The target is a ferric uptake regulator family protein from Sphingobacterium.

Target sequence: MEADIIEALKERGLVMTEKRIWIVKAICQAGFIPDVETFWLELRETRPVSWSTIHSTLRLMTLCGILQRESEGHRLVSYLLVDTEKSKNTYQ

Starting minibinder sequence: QAFFRLRGRPPTREEREAGREFRKFPKPIQRRVRGLFSDWAEGNPEADPEELNFFFRKILRFLRRRLQ

Predicted structure:
């Protein structure tokens, strides 16, 4: 799943630096990010990463259809990893 | 350096209260808050004052939970 997502991003022309791969893995492990800003603050506890780097990665994954973005009142932004198991089930 | 003056206006009551909470943290933590806020604000140049204060308070709540 992670490797497939990384390949899909590469096919869309995204340069997959080591740091961006690390971010993508963190997103995939989370599955659901109820508050993107808190997610960023948590990631910075592990290693330095700018908000712009997180935002650009999430935006590109959303444009690729890998993430779904939701917002409430313009102050809380969440992201959901598109569930391949759920997609298979709805295929029926 | 007052975070509230980034938009060229006096701070609201809510912003003043957040500033008071901020000043209760040790100086090293205050520096970390400034760094986090600046980083986020650079990536959000269109954020209005309410969004800036909301995020500032989010940082403070985050760090309060992490620190004893």

All structures and outcomes here are computed predictions, and none has been checked by experiment.

Trial 1 makes the mutations K24S and E50Y in the starting binder. K24, in helix 1, has no stable target contact, while E50, in helix 3, forms a salt bridge with target R75. The pair seems to help predicted binding, and the variant becomes the current lead. Neither new residue holds a contact with the target, so the interface does not explain the gain.

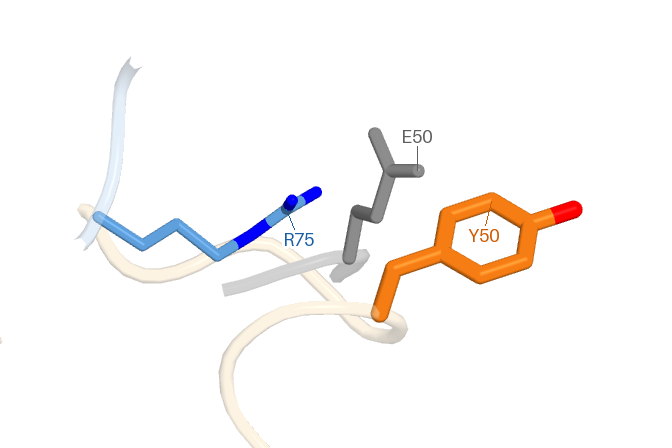
E50Y beside target R75, with the old side chain in gray, the new one in orange and target residues in blue. Only one of the repeated predictions is pictured each time, with dashes for its possible hydrogen bonds; only those that persist from model to model count as bonds in the text.

Trial 2 combines D39S and E51L. D39, in helix 2, rests against target W40 and S50, forms a salt bridge with target R44 and hydrogen-bonds to the backbone of target W51. E51, in helix 3, grazes target R75. Predicted affinity falls far below the current lead's, and no reliable binding pose emerges. Serine lacks aspartate's charge and reach, which is the likelier cause, although E51L may contribute.

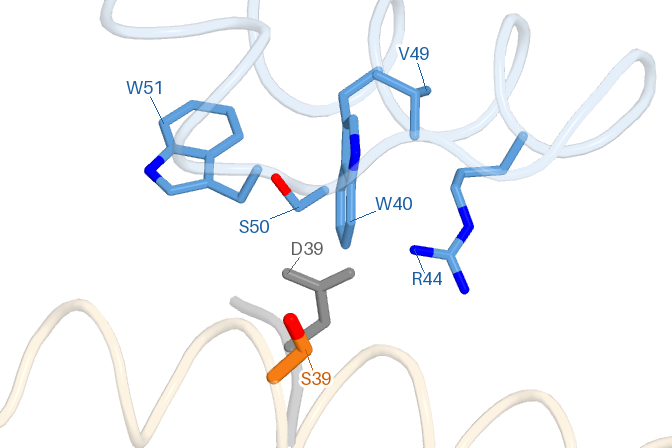
D39S overlaid on the current lead's pose, with target W40, R44, V49, S50 and W51.

Trial 3 introduces D39L, F54L and R66Y. D39 links target R44 and W51. In helix 3, F54 lies against target R75, and R66 forms salt bridges with target E42 and E45. The takeaway is that modelled binding deteriorates sharply, leaving the binder's placement uncertain. Leucine is close to aspartate in size but cannot make its polar bonds, a plausible cause that the other two mutations prevent us from isolating.

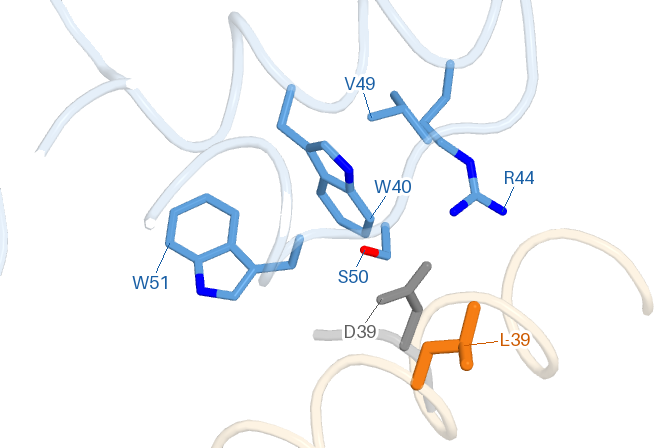
D39L superimposed on the current lead's pose, among target W40, R44, V49, S50 and W51.

Trial 4 pairs N44A with K58R. N44, in the loop after helix 2, brushes target W51, and K58, in helix 3, forms salt bridges with target D35 and E37. These mutations seem to hurt predicted binding badly, and the complex has no dependable pose. Arginine keeps the positive charge, so the cost may lie in its different shape or in an altered loop.

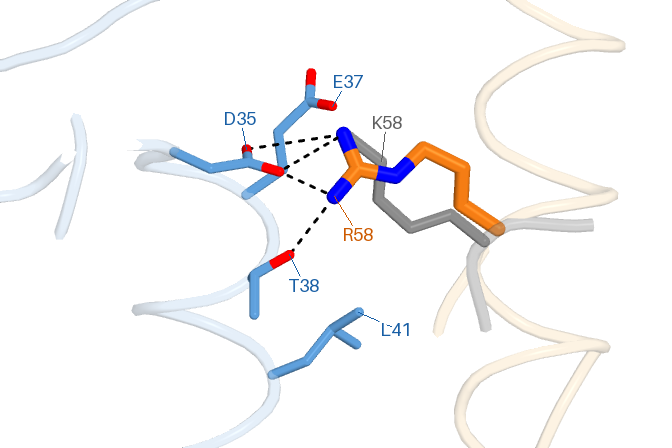
K58R with target D35, E37, T38 and L41.

Trial 5 changes helix 2 with L36W, W40A and G43L. L36 contacts target W40, L41 and R44. The binder's W40 hydrogen-bonds to target E37 and nestles against target E37, W40 and W51, while G43 skims target W51 and S52. Expected affinity is greatly diminished, and the binder cannot be placed with confidence. Removing a large ring while adding bulk on either side probably spoils the helix's fit.

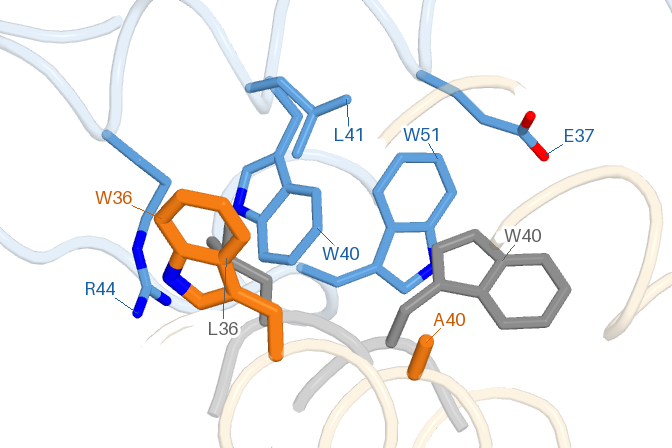
L36W and W40A overlaid on the current lead's pose, with target E37, W40, L41, R44 and W51.

Trial 6 makes L36A and L63F. L36 touches target W40, L41 and R44, whereas L63, in helix 3, has no lasting target contact. Here predicted binding improves, and both mutations join the current lead. A36 touches only target W40, and F63 still does not engage the target. Alanine may let helix 2 settle more comfortably, or phenylalanine may improve the binder's internal packing.

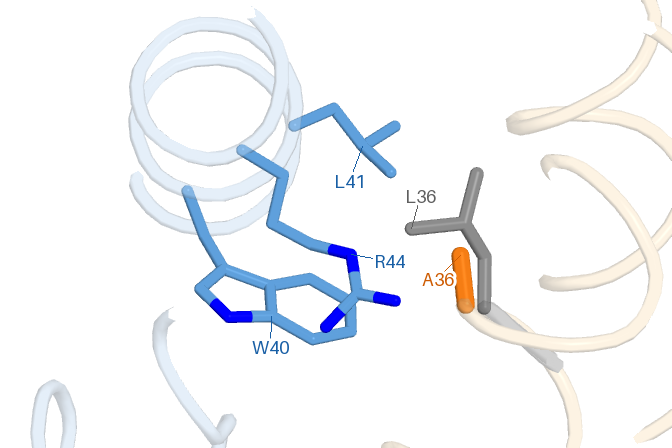
L36A with target W40, L41 and R44.

Trial 7 combines K58E and R66H. K58 pairs with target D35 and E37, and R66 with target E42 and E45. The combination appears to do great harm to modelled binding, and it yields no trustworthy pose. A glutamate at binder position 58 would face two acidic side chains, so repulsion is a likely contributor.

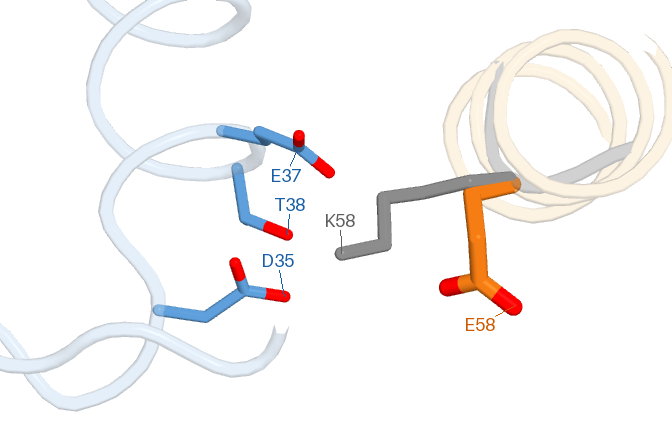
K58E superimposed on the current lead's pose, near target D35, E37 and T38.

Trial 8 pairs W40R with R66H. Binder W40 hydrogen-bonds to target E37 and lies against target W40 and W51, while R66 bridges target E42 and E45. Predicted affinity is lower than the current lead's. R40 still touches both tryptophans and forms a salt bridge with target E37, but H66 disengages. Binder F55 gains target L41, and binder A36 loses target W40. An aromatic ring may suit the tryptophan patch better than arginine does, though R66H clouds the comparison.

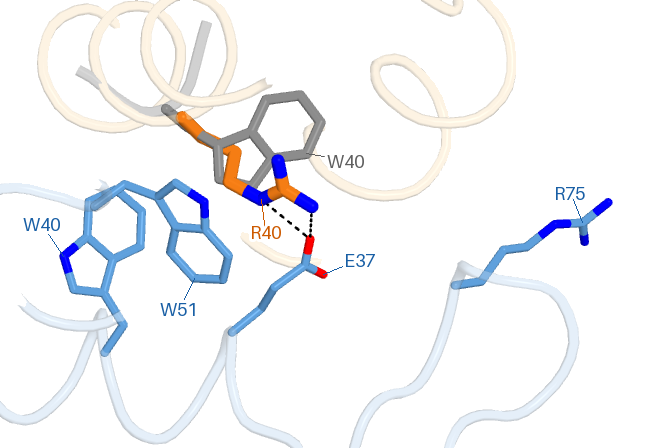
Binder W40R with target E37, W40, W51 and R75.

Trial 9 makes N44H and F62L. N44 grazes target W51, and F62, in helix 3, spans target L41, E42 and E45. The upshot is that computed binding deteriorates. H44 sits more firmly on target W51, but L62 reaches only target L41. Binder A36 shifts from target W40 to target R44, binder F55 gains target L41, and binder R66 loses its bridge to target E42. Leucine probably covers too little of this target helix.

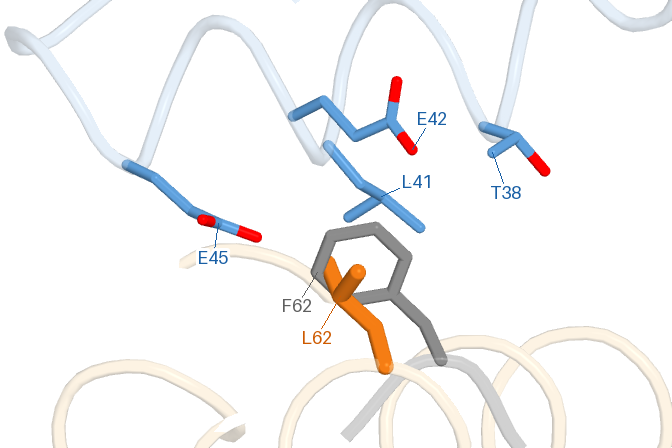
F62L with target T38, L41, E42 and E45.

Trial 10 introduces G35E, E42R and F62H. In helix 2, G35 skims target R44 and the binder's E42 has no stable target contact. F62 covers target L41, E42 and E45. Together the mutations seem to matter little for predicted binding, and the current lead stays. E35 and R42 add no contacts, while H62 keeps phenylalanine's partners and hydrogen-bonds to target E45. Binder A36 loses target W40, and binder R66 its bridge to target E42. A flat ring, even a polar one, may be enough at binder position 62.

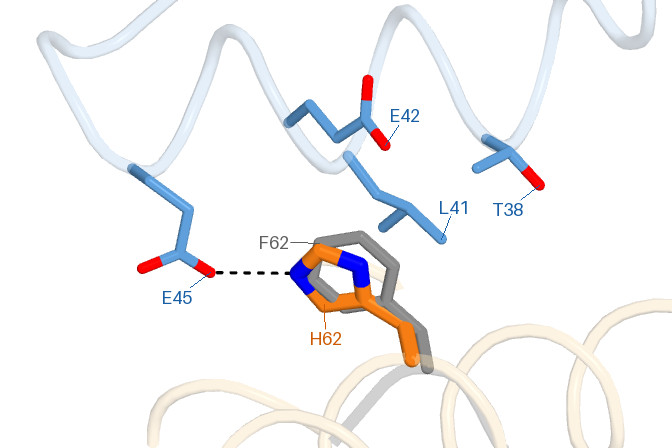
F62H with target T38, L41, E42 and E45.

Trial 11 combines A36M, G43K and F62I. A36 touches target W40, G43 brushes target W51 and S52, and F62 lies across target L41, E42 and E45. Modelled affinity drops far below the current lead's, with no convincing pose. Crowding at the two small positions and loss of the ring are both plausible causes.

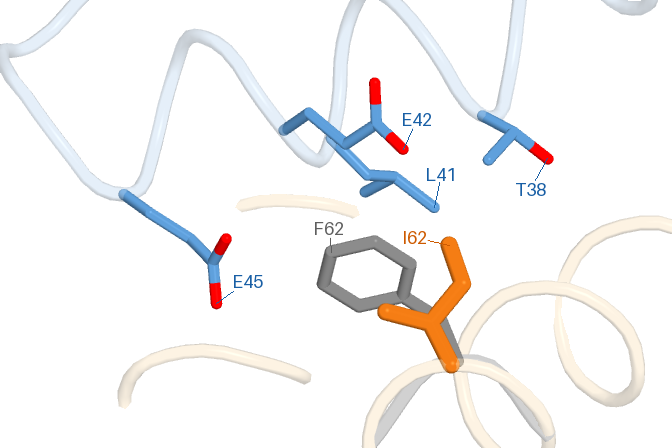
F62I overlaid on the current lead's pose, with target T38, L41, E42 and E45.

Trial 12 makes G35I, N44Y and F54Y. G35 and N44 lightly touch target R44 and W51, respectively, and F54 has no persistent target contact in the current lead. The takeaway is weaker predicted binding. I35 grazes target R44, Y44 grazes target R75, and Y54 rests on target H74. Binder K58 adds packing against target D35, while binder A36 and R66 lose the same contacts as in trial 10. Those losses are tolerated there, so the contacts offer no clear explanation.

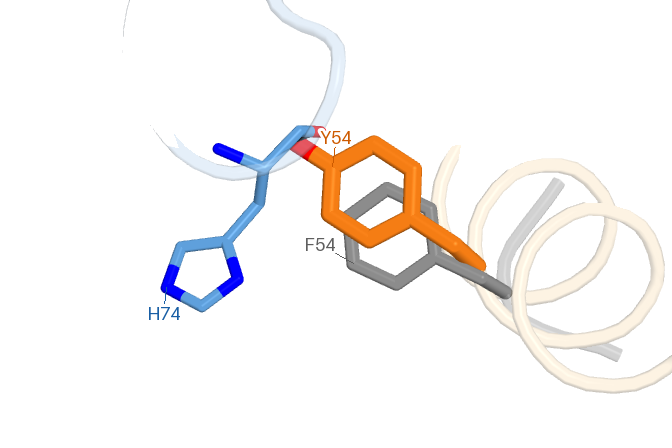
F54Y beside target H74.

Trial 13 pairs E51Q with K58H. E51 brushes target R75, and K58 bridges target D35 and E37. The pair seems to hurt computed binding. Q51 holds no target contact, H58 trades the salt bridges for a hydrogen bond to target T38, and binder W40 loses its hydrogen bond to target E37. Histidine, shorter and mostly neutral, is probably a poor match for this acidic patch.

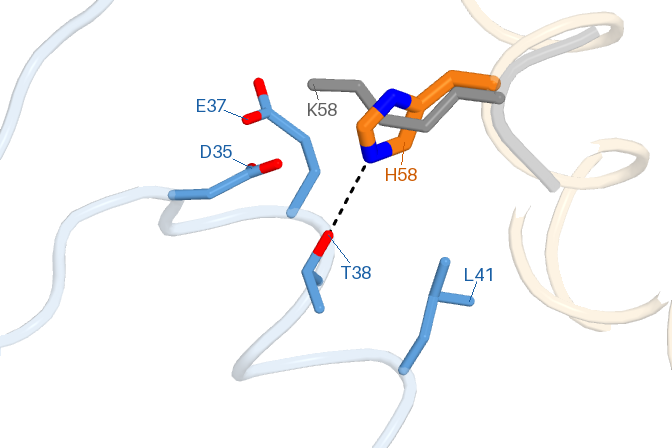
K58H with target D35, E37, T38 and L41.

Trial 14 makes K58R and R66K. K58 pairs with target D35 and E37 and also packs against the latter, while R66 pairs with target E42 and E45. Expected affinity is diminished versus the current lead. R58 keeps the salt bridges but not the packing, K66 disengages, and binder W40 again loses its hydrogen bond to target E37. Alongside trial 4, this suggests that lysine's shape matters as well as its charge, though neither trial isolates K58R.

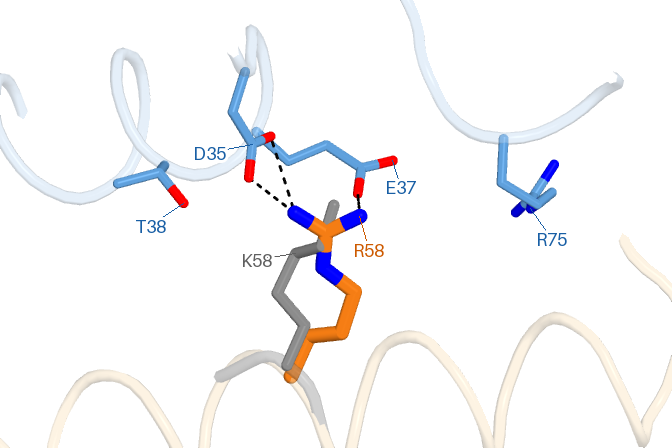
K58R with target D35, E37, T38 and R75.

Trial 15 combines A36E and E51Q. A36 sits against target W40, and E51 skims target R75. The result is that predicted binding deteriorates. E36 contacts target L41 and forms a salt bridge with target R44, but Q51 has no stable partner and binder R66 loses its bridge to target E42. The new glutamate may compete with binder D39 for target R44, or the cost may come from removing the charge at binder position 51.

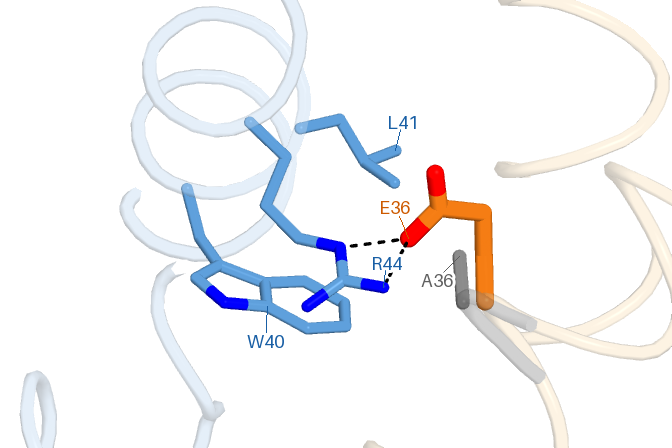
A36E with target W40, L41 and R44.

Trial 17 and trial 16 are separate changes to the same current lead. Trial 16 introduces G35M and K58F. G35 grazes target R44, and K58 bridges target D35 and E37. These mutations appear to hurt modelled binding severely, and no reliable pose remains. Phenylalanine cannot pair with the two carboxylates, which probably matters, although added bulk at binder position 35 could contribute.

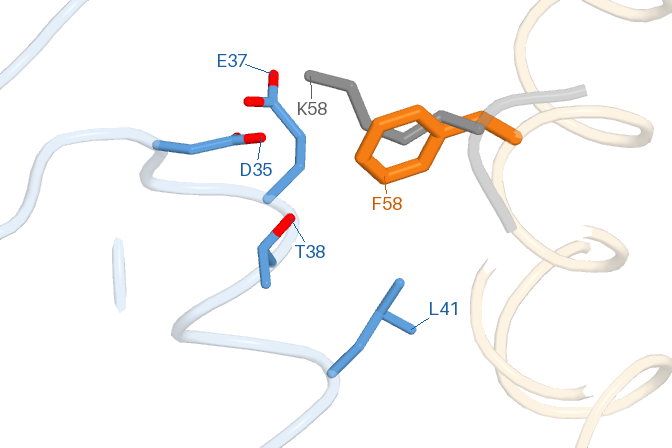
K58F superimposed on the current lead's pose, with target D35, E37, T38 and L41.

Trial 17 changes helix 3 with Y50D, E51D and R66L. Y50 has no lasting target contact, E51 brushes target R75, and R66 bridges target E42 and E45. Predicted affinity improves over the current lead, and all three mutations are kept. D51 hydrogen-bonds to target H74 and forms a salt bridge with target R75, which D50 lightly touches. L66 only grazes target E45, and binder K58 adds packing against target D35. The shorter aspartate at position 51 may place its charge better, though no mutation can be credited alone. R66's salt bridges appear dispensable in this setting.

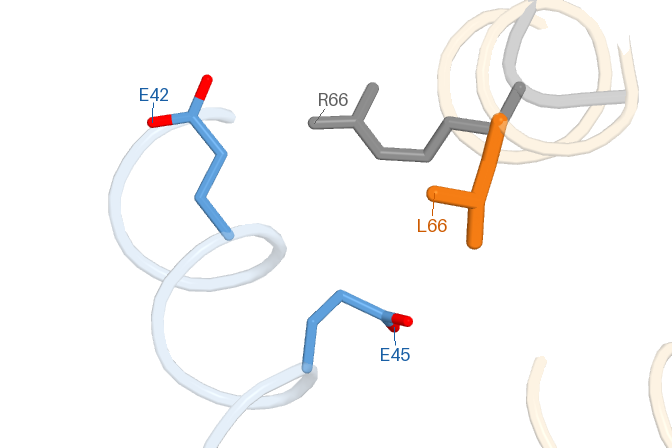
R66L with target E42 and E45.

The best design overall comes from trial 17 and is predicted to bind far better than the start, from which it differs by K24S, L36A, E50D, E51D, L63F and R66L.

Final sequence: QAFFRLRGRPPTREEREAGREFRSFPKPIQRRVRGAFSDWAEGNPEADPDDLNFFFRKILRFFRRLLQ

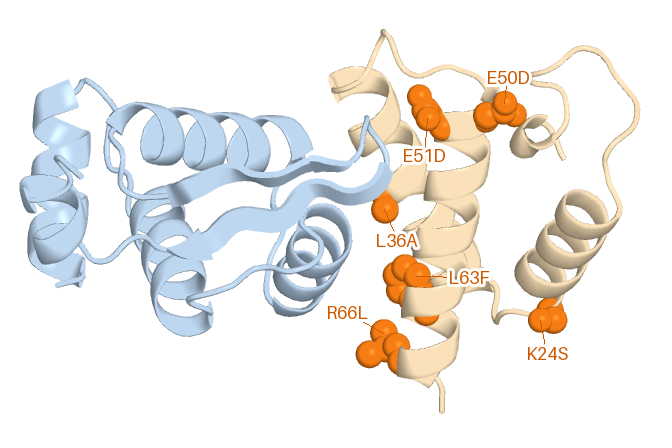
The whole final complex, with the target in pale blue, the binder in pale orange and side chains that differ from the start as orange spheres.

The predictions favor a binder that combines aromatic packing with well-placed charges on helices 2 and 3. On helix 2, that means aspartate at 39 for target R44 and the target W51 backbone, tryptophan at 40 against target E37, W40 and W51, and probably small residues at 36 and 43. Binder R32, never mutated, adds a salt bridge to target E45 in the final complex. On helix 3, they favor lysine at 58 for target D35 and E37, aspartate at 51 for target H74 and R75, and a flat ring at 62 across target L41, E42 and E45. Binder F54 rests on target R75, and binder F55 on target E37 and W40.

Because every trial changes several residues, these preferences are inferences. With that caution, the predictions argue against replacing binder D39, W40 or K58, even with arginine at 58, and against bulk at 36 and 43 or a branched aliphatic side chain at 62.